Biochemist: The target is a bacterial GDP-mannose pyrophosphatase, and the binder is a 68-residue minibinder.

The target sequence is: MKNLTWKTRSQKYLLQDEWIRVRADVCEMPNGQIVEPYYTLEYPNWANVTAITPDLEIVLVRQYRHSYGEAILELPGGGIDAGEPAMKGAQRELLEETGYASETWEELAQVSPNPANHNNLSFTFLCLNAHKVAEQHLDESEDLEVVLMPLAEVQQLMRDNKIVQAMHVTSLFYVFERLKQLDIL

The starting design is: SPEDLSPEEREYWRKIMELHAKQFRKIQGAKGGSEEEILEKVYAIGMRRAETPEERALVDEIMRELRQ

Computed backbone of the complex, before any changes:
């Protein structure tokens, strides 16, 4: 296999605050050619969870996404804290956003949101036998609605291209395949 | 009245409730659950999802079909 790895010669941050980290790299290709600037968006790892109740409903959230310009249906999830195991982060986000919990969890996948300019991974979790144990506990800047929807309906939304968050589309396909393996689908 | 919903809305509800019943039969069959228990869950969830009198009437109609 040819070695395709670039060498990072220097980096500088163009934006760096609580919400966004954008850096510009000067890179050297294996043949010595210089690429500058190469922009990277830095994010913590993300997690999302498909939480399924004993009644075969999926716990979804509906939230306004300003950059997209609409309220959309999404899986519960968010950023994983530094040093936090990904599953713990997913459990924390499910509980905070929806009040749901379960002891039955499985990691199904890790995917890059976009390897061309993101440095993080998004973790896909399946949670079975989910049940409500608390009320939502949201940050001041969050406003989201919990929506319980039959698994059958979410499958139809997927067939109709009504789920628009690419990482959640990816996660749901991993989940559907896993549910077939478990003989639930 | 269910007829106040478009044909597309009525077919959507029917398809979802039929598939939900099929999926629940699969897991309850392994546990020995009865058809009546399955259909009661499908009904309860359909009624929870229904937001209008027309949708509730449609859920009732579909349940009559599923019980046959």
């Amino acid at each position: 296999m040819k070695n395709l790895t670039w060498k990072t010669r220097s980096q500088k941050y163009l934006l760096q605050d609580e919400w966004i980290r954008v850096r510009a790299d000067v890179c050297e290709m294996p043949n010595g050619q210089i690429v500058e600037p190469y922009y990277t968006l830095e994010y913590p790892n993300w997690a999302n969870v498909t939480a399924i109740t004993p009644d075969l409903e999926i716990v979804l959230v509906r939230q306004y996404r300003h950059s997209y310009g609409e309220a959309i249906l999404e899986l519960p999830g968010g950023g994983i804290d530094a040093g936090e195991p990904a599953m713990k982060g997913a459990q924390r986000e499910l509980l905070e956003e929806t009040g749901y919990a379960s002891e039955t969890w499985e990691e199904l996948a890790q995917v890059s949101p976009n390897p061309a300019n993101h440095n993080n991974l998004s973790f896909t979790f399946l949670c079975l036998n989910a049940h409500k144990v608390a009320e939502q506990h949201l940050d001041e800047s969050e406003d989201l609605e919990v929506v319980l929807m039959p698994l059958a309906e979410v499958q139809q939304l997927m067939r109709d291209n009504k789920i628009v968050q690419a990482m959640h589309v990816t996660s749901l396909f991993y989940v559907f395949e896993r549910l077939k393996q478990l003989d639930i689908l | 009245s269910p007829e106040d919903l478009s044909p597309e809305e009525r077919e959507y509800w029917r398809k979802i409730m039929e598939l939900h019943a099929k999926q629940f039969r699969k897991i309850q069959g392994a546990k020995g659950g009865s058809e009546e228990e399955i259909l009661e869950k499908v009904y309860a969830i359909g009624m929870r999802r229904a937001e209008t009198p027309e949708e509730r009437a449609l859920v009732d109609e579909i349940m009559r079909e599923l019980r046959q």

Where does the binder sit?

Structural biologist: Two of its helices cover a patch that mixes acidic and nonpolar target residues: D55, L56 and E57, a strand and helix spanning L148 to R159, and the tail from D183 to L185. Every structure and binding outcome I describe is computed rather than measured.

Biochemist: Does the binder's I27V variant hold on to the target more tightly?

Structural biologist: Seemingly yes, going by the prediction. On the first helix, valine touches target L56 and I184 just as isoleucine does, with one carbon fewer. Binder R48 gains a hydrogen bond to the backbone of target L148, while binder I16 loses contact with target A152. These shifts don't clearly explain the gain. This variant becomes the current lead.

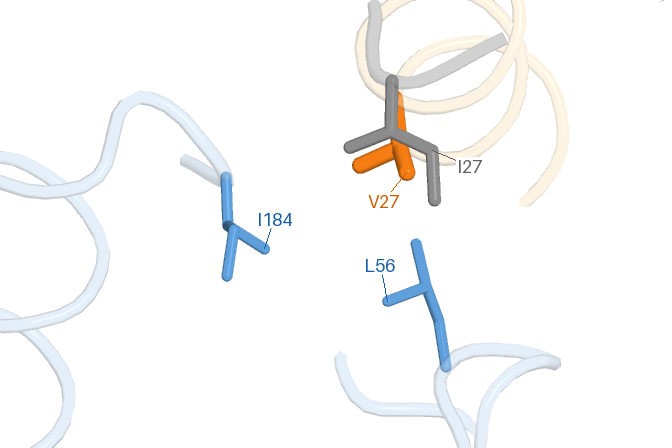
I27V beside target L56 and I184, with the old side chain in gray, the new one in orange and target residues in blue. Here and below, any dashes link polar atoms that lie close in one sampled model; the discussion ignores those that don't recur across predictions.

Biochemist: Does the R49Y variant bind more tightly than the current lead?

Structural biologist: No, it is predicted to bind less tightly. Arginine, on the second helix, forms a salt bridge with target E153. Tyrosine instead rests on target P150 and hydrogen-bonds to target E57 and the L148 backbone, while binder I45 slips off target E57 and P150. The new bonds apparently can't replace the charge pair, so R49 stays.

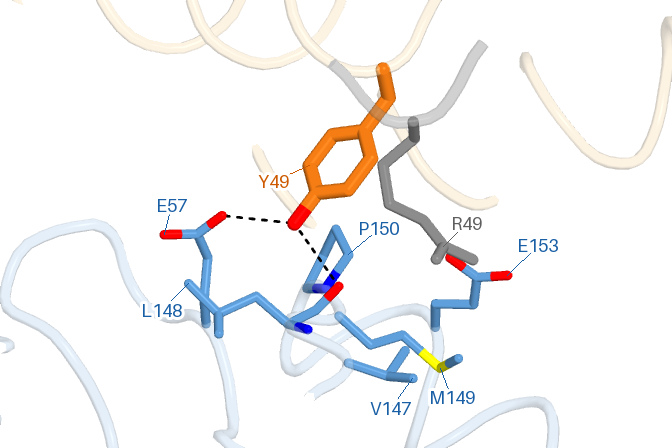
R49Y with target E57, L148, P150 and E153.

Biochemist: True or false: K26E would cost the binder some of its binding.

Structural biologist: True, binding is lost in the model. From the first helix, lysine lies against the target's tail, forming a salt bridge with D183 and a hydrogen bond to the L185 backbone. Glutamate only grazes L185, and its negative charge probably suits this acidic chain end poorly.

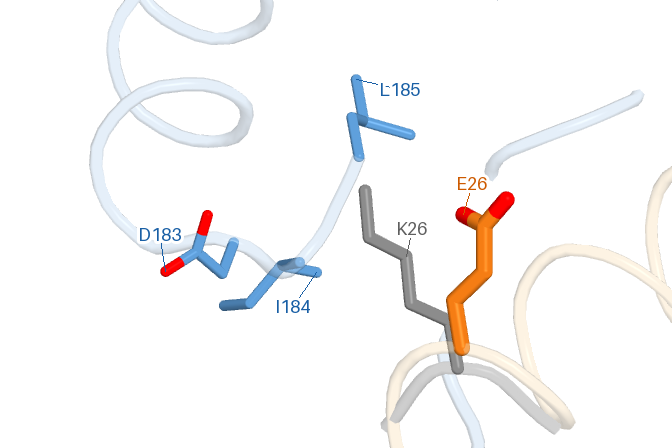
K26E beside target D183, I184 and L185.

Biochemist: Does K26G bring about stronger binding than the current lead's?

Structural biologist: No, predicted binding weakens. Glycine makes no lasting contact with the target, and binder V27 loses touch with target L56. No negative charge is added here, so losing lysine's interactions may be harmful in itself, though glycine can also destabilize a helix.

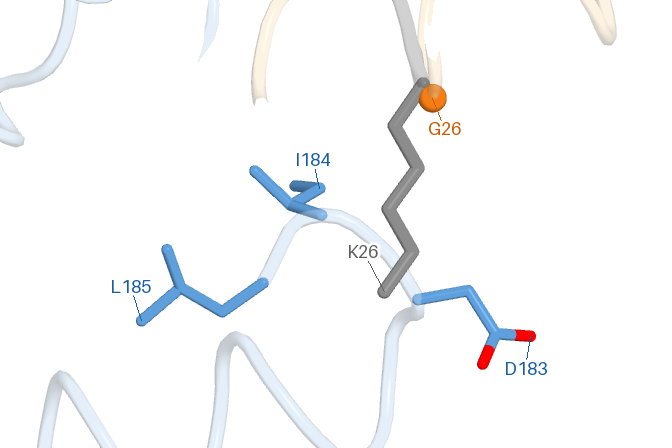
K26G with target D183, I184 and L185.

Biochemist: I'm curious whether L19I+R48E leaves the target bound more firmly.

Structural biologist: No, far less firmly, as modelled. On the first helix, isoleucine settles against target A152, which leucine only brushes. On the second, R48E removes a salt bridge with target E57 and a hydrogen bond to the target's L148 backbone, and puts a negative charge near E57. I suspect the charge reversal, but this variant doesn't separate the two substitutions. Neither is kept.

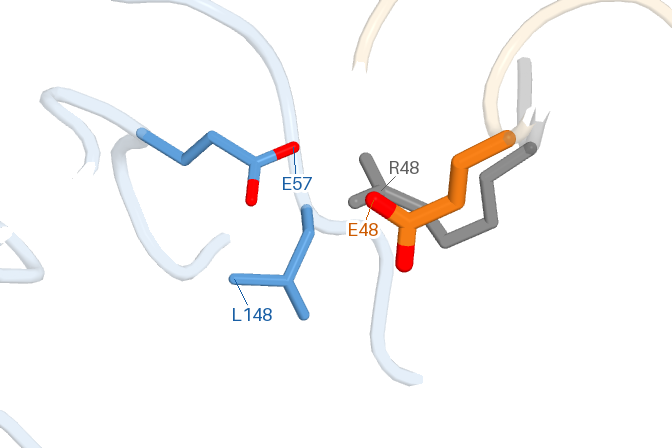
R48E beside target E57 and L148.

Biochemist: Does the K41Y variant grip the target more tightly?

Structural biologist: Seemingly not; its predicted grip loosens. This second-helix lysine lies against target D55 and forms a salt bridge with it. Tyrosine still touches D55 but offers no positive charge, which may account for the loss.

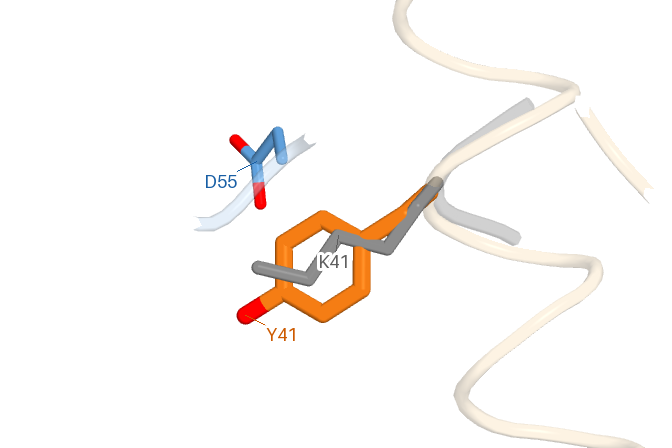
K41Y next to target D55.

Biochemist: Does H20Q+Q23Y bind more tightly than the current lead?

Structural biologist: Yes, more tightly, according to the prediction. Both positions are on the first helix. Histidine hydrogen-bonds to the backbone of target D55, whereas glutamine reaches the target backbone at L56, L151 and A152, still touching P150. Its amide can both donate and accept hydrogen bonds, which suits bridging two stretches of chain.

At binder position 23, tyrosine keeps the hydrogen bond to target Q155 and the contacts with A152 and L185, and also lies against L151 and Q155. Either substitution or both could supply the gain, and both join I27V in the current lead.

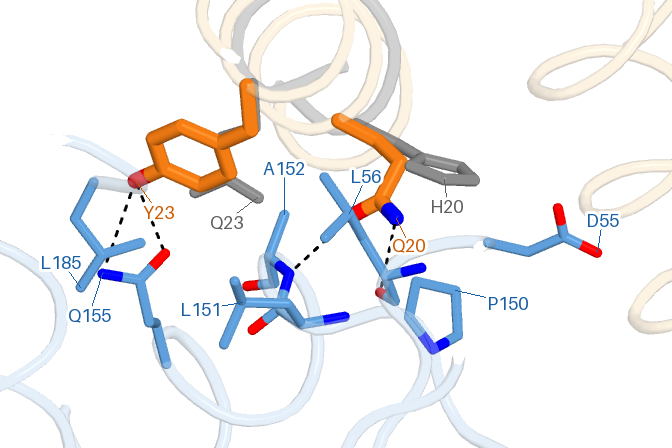
H20Q+Q23Y among target D55, L56, P150, L151, A152, Q155 and L185.

Biochemist: True or false: K41R would cost the binder some binding.

Structural biologist: True, the model has it losing binding. Arginine keeps the salt bridge with target D55, and binder Q20 and I45 gain contacts with that residue, while binder K15 stops resting against target Q156. The contacts offer no clear explanation. K41 stays.

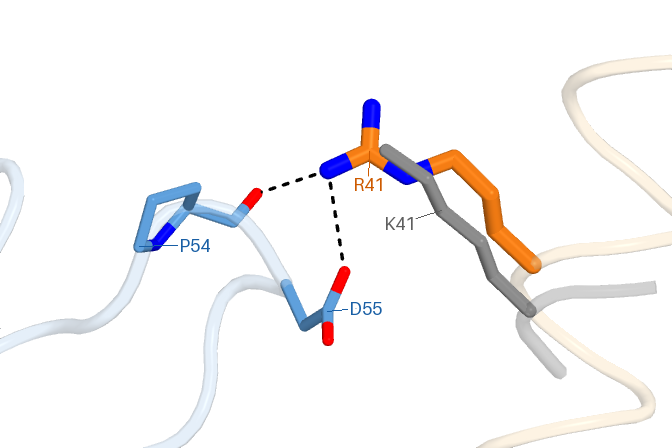
K41R beside target P54 and D55.

Biochemist: Does Y12E bring about stronger binding?

Structural biologist: No, computed binding weakens sharply. This first-helix tyrosine lies across target E153 and Q156 and hydrogen-bonds to E153. The variant can't be placed reliably on the target, so its contacts are unknown. Losing the tyrosine's interactions is a plausible cause, perhaps compounded by bringing an acid near E153.

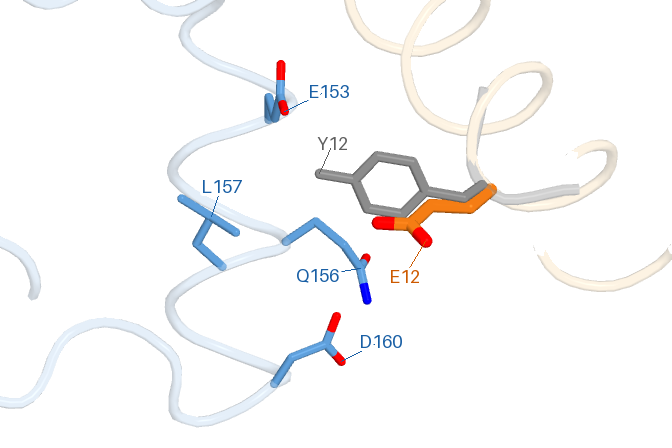
Y12E laid onto the earlier design's pose, with target E153, Q156, L157 and D160.

Biochemist: I wonder whether K26Q leaves the target bound more firmly.

Structural biologist: No, far less firmly in the prediction, and no trustworthy bound arrangement emerges. Glutamine can donate hydrogen bonds but can't reproduce lysine's salt bridge with target D183. Together with the glutamate and glycine variants, this suggests that the positive charge matters here.

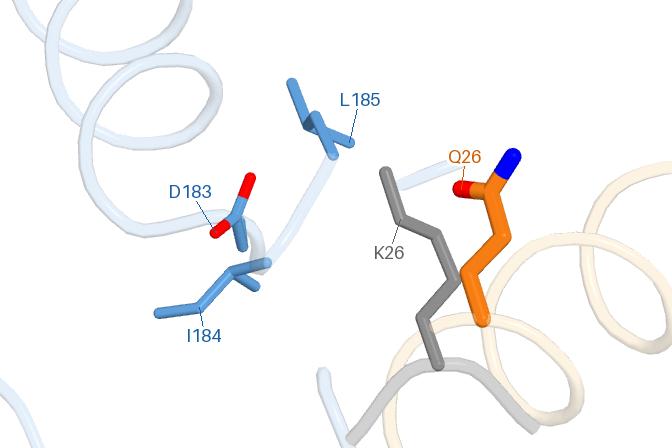
K26Q near target D183, I184 and L185.

Biochemist: Does the Q20F variant hold on more tightly?

Structural biologist: Seemingly not; its modelled grip loosens greatly, and its position on the target becomes uncertain. Phenylalanine's side chain can't make glutamine's hydrogen bonds to the target backbone at L56, L151 and A152. A bulky nonpolar ring probably fits badly among those polar groups.

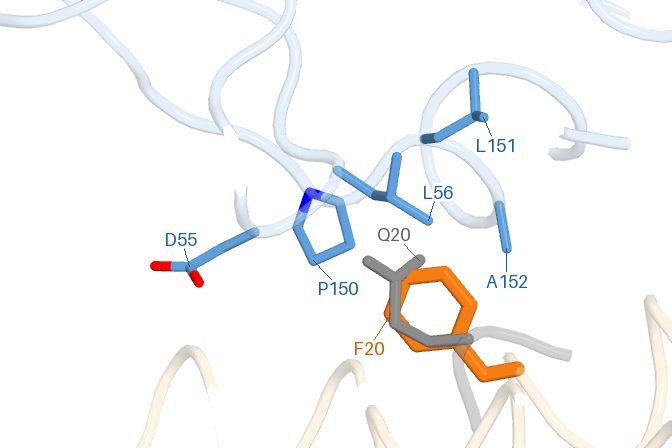
Q20F with target D55, L56, P150, L151 and A152.

Biochemist: Does Y23T+K41H bind more tightly than the current lead?

Structural biologist: No, it is expected to bind much less tightly. Threonine touches target L56 and I184, giving up tyrosine's contacts with L151, A152, Q155 and L185. Histidine makes a hydrogen bond to target D55 in place of lysine's salt bridge, and binder K26 also loses its salt bridge with target D183. Both packing and charge pairing suffer, so I can't assign the loss to one substitution.

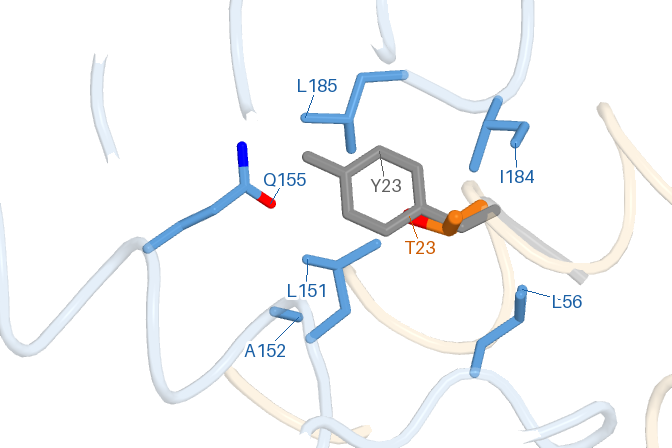
Y23T among target L56, L151, A152, Q155, I184 and L185.

Biochemist: True or false: F24Y+R49F would cost the binder some binding.

Structural biologist: True, and the predicted loss is large. On the first helix, tyrosine keeps phenylalanine's contacts with target D55 and L56 and adds a hydrogen bond to the D55 backbone. At binder position 49, phenylalanine lies against target L148 and P150, but arginine's salt bridge with E153 is gone, as it is with R49Y.

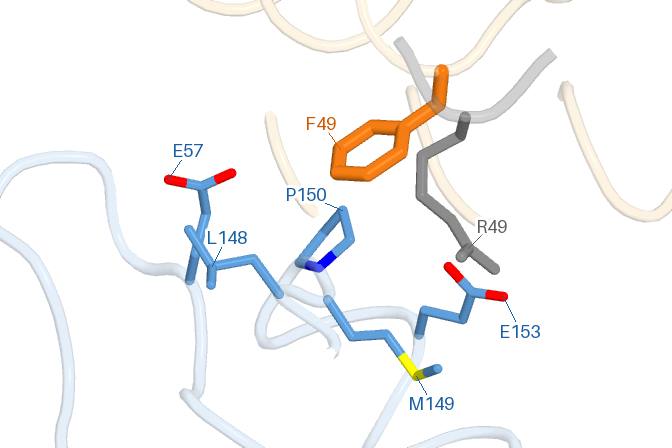
R49F with target E57, L148, M149, P150 and E153.

Biochemist: Does F24Y alone bring about stronger binding?

Structural biologist: No; computed binding roughly matches the current lead's. The ring still rests on target D55 and L56, and the added backbone hydrogen bond brings no evident benefit, so F24 stays. This points to R49F as the main liability in the pair, probably through the lost salt bridge.

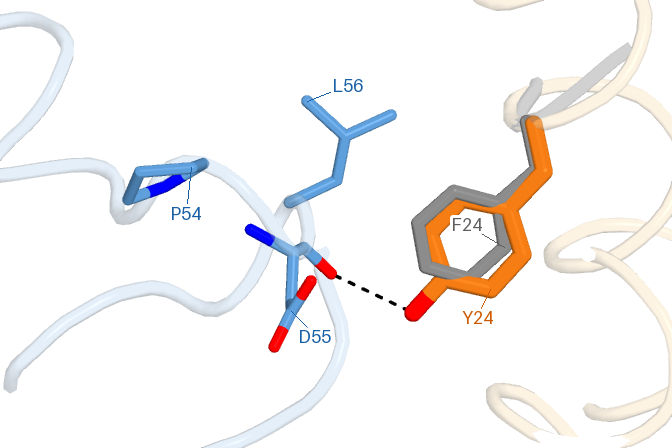
F24Y beside target P54, D55 and L56.

Biochemist: I'm curious whether I45V leaves the target bound more firmly.

Structural biologist: Yes, more firmly, as modelled. On the second helix, valine retains isoleucine's contacts with target E57 and P150 and also touches D55. Binder R48 gains a salt bridge with D55, and binder Q20 a hydrogen bond to its backbone. The smaller side chain may let the binder settle better against that loop. I45V is carried into the current lead.

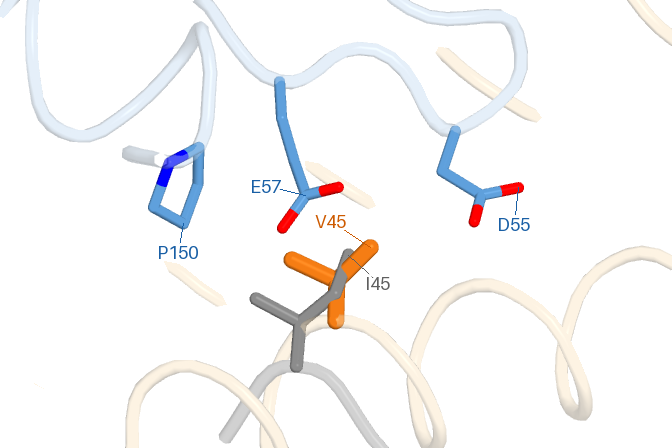
I45V with target D55, E57 and P150.

Biochemist: Does the Y12F variant hold on to the target more tightly?

Structural biologist: Seemingly not; its predicted grip is far looser, with no dependable placement to inspect. Phenylalanine keeps the ring and lacks only the hydroxyl that hydrogen-bonds to target E153. Glutamate also lacks that donor, so both variants suggest the bond is important.

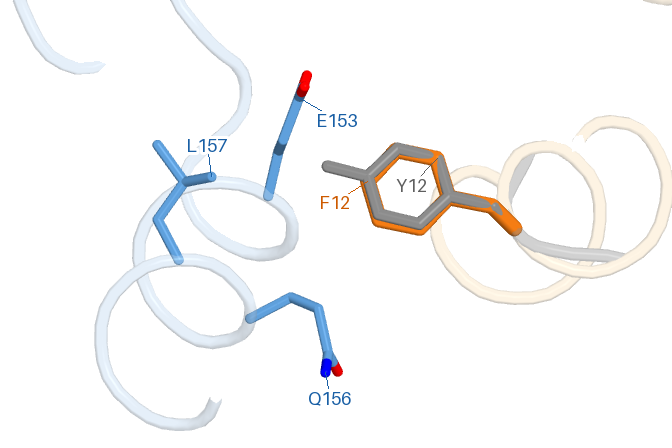
Y12F laid onto the earlier design's pose, with target E153, Q156 and L157.

Biochemist: With V45 now in the binder, does K41R bind more tightly than the current lead?

Structural biologist: No, about as tightly in the prediction. Arginine preserves the salt bridge with target D55 and adds a hydrogen bond to the backbone of target P54. The same substitution fares worse alongside binder I45, so its effect seems to depend on its neighbours. K41 stays.

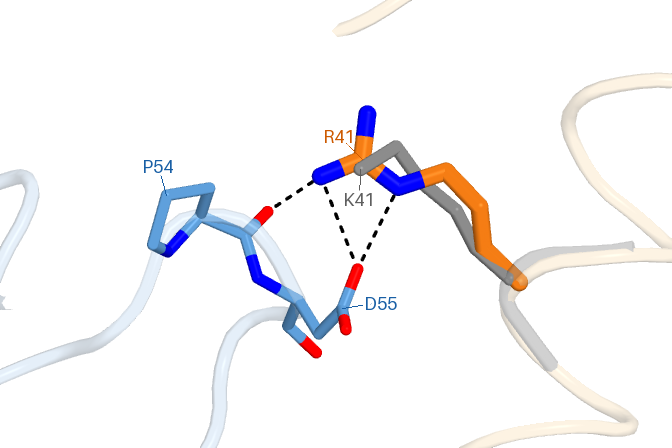
K41R with target P54 and D55.

Biochemist: Which design comes out best overall?

Structural biologist: The one carrying H20Q+Q23Y+I27V+I45V. It is predicted to bind far better than the starting design, and its interface is modelled with confidence.

Its sequence is: SPEDLSPEEREYWRKIMELQAKYFRKVQGAKGGSEEEILEKVYAVGMRRAETPEERALVDEIMRELRQ

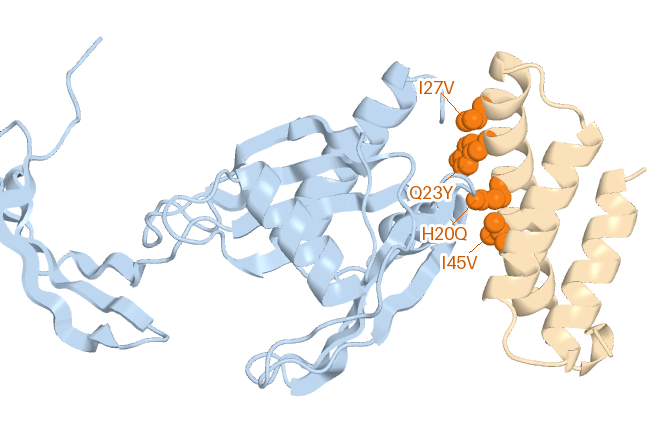
The whole final complex, with the target in pale blue, the binder in pale orange and the side chains that differ from the start as orange spheres.

Biochemist: So what does this target want from a binder?

Structural biologist: The predictions favor positive side chains facing the target's acids: binder K26 at D183, K41 at D55, R48 at D55 and E57, and R49 at E153. They also favor well-placed hydrogen bonds from the first helix, with Y12 reaching target E153, Q20 bridging the target backbone around L56 and A152, and Y23 bonding to target Q155 while covering its nonpolar neighbours. The gain from Q20 and Y23 is seen only as a pair.

For the binder's nonpolar contacts, the models prefer valine to isoleucine at positions 27 and 45 and accept either phenylalanine or tyrosine at 24, with I16 and L19 resting on target A152. They argue against removing or reversing those positive charges, most clearly at 26 and 49, against dropping the hydroxyl at 12, and against putting a nonpolar ring at 20.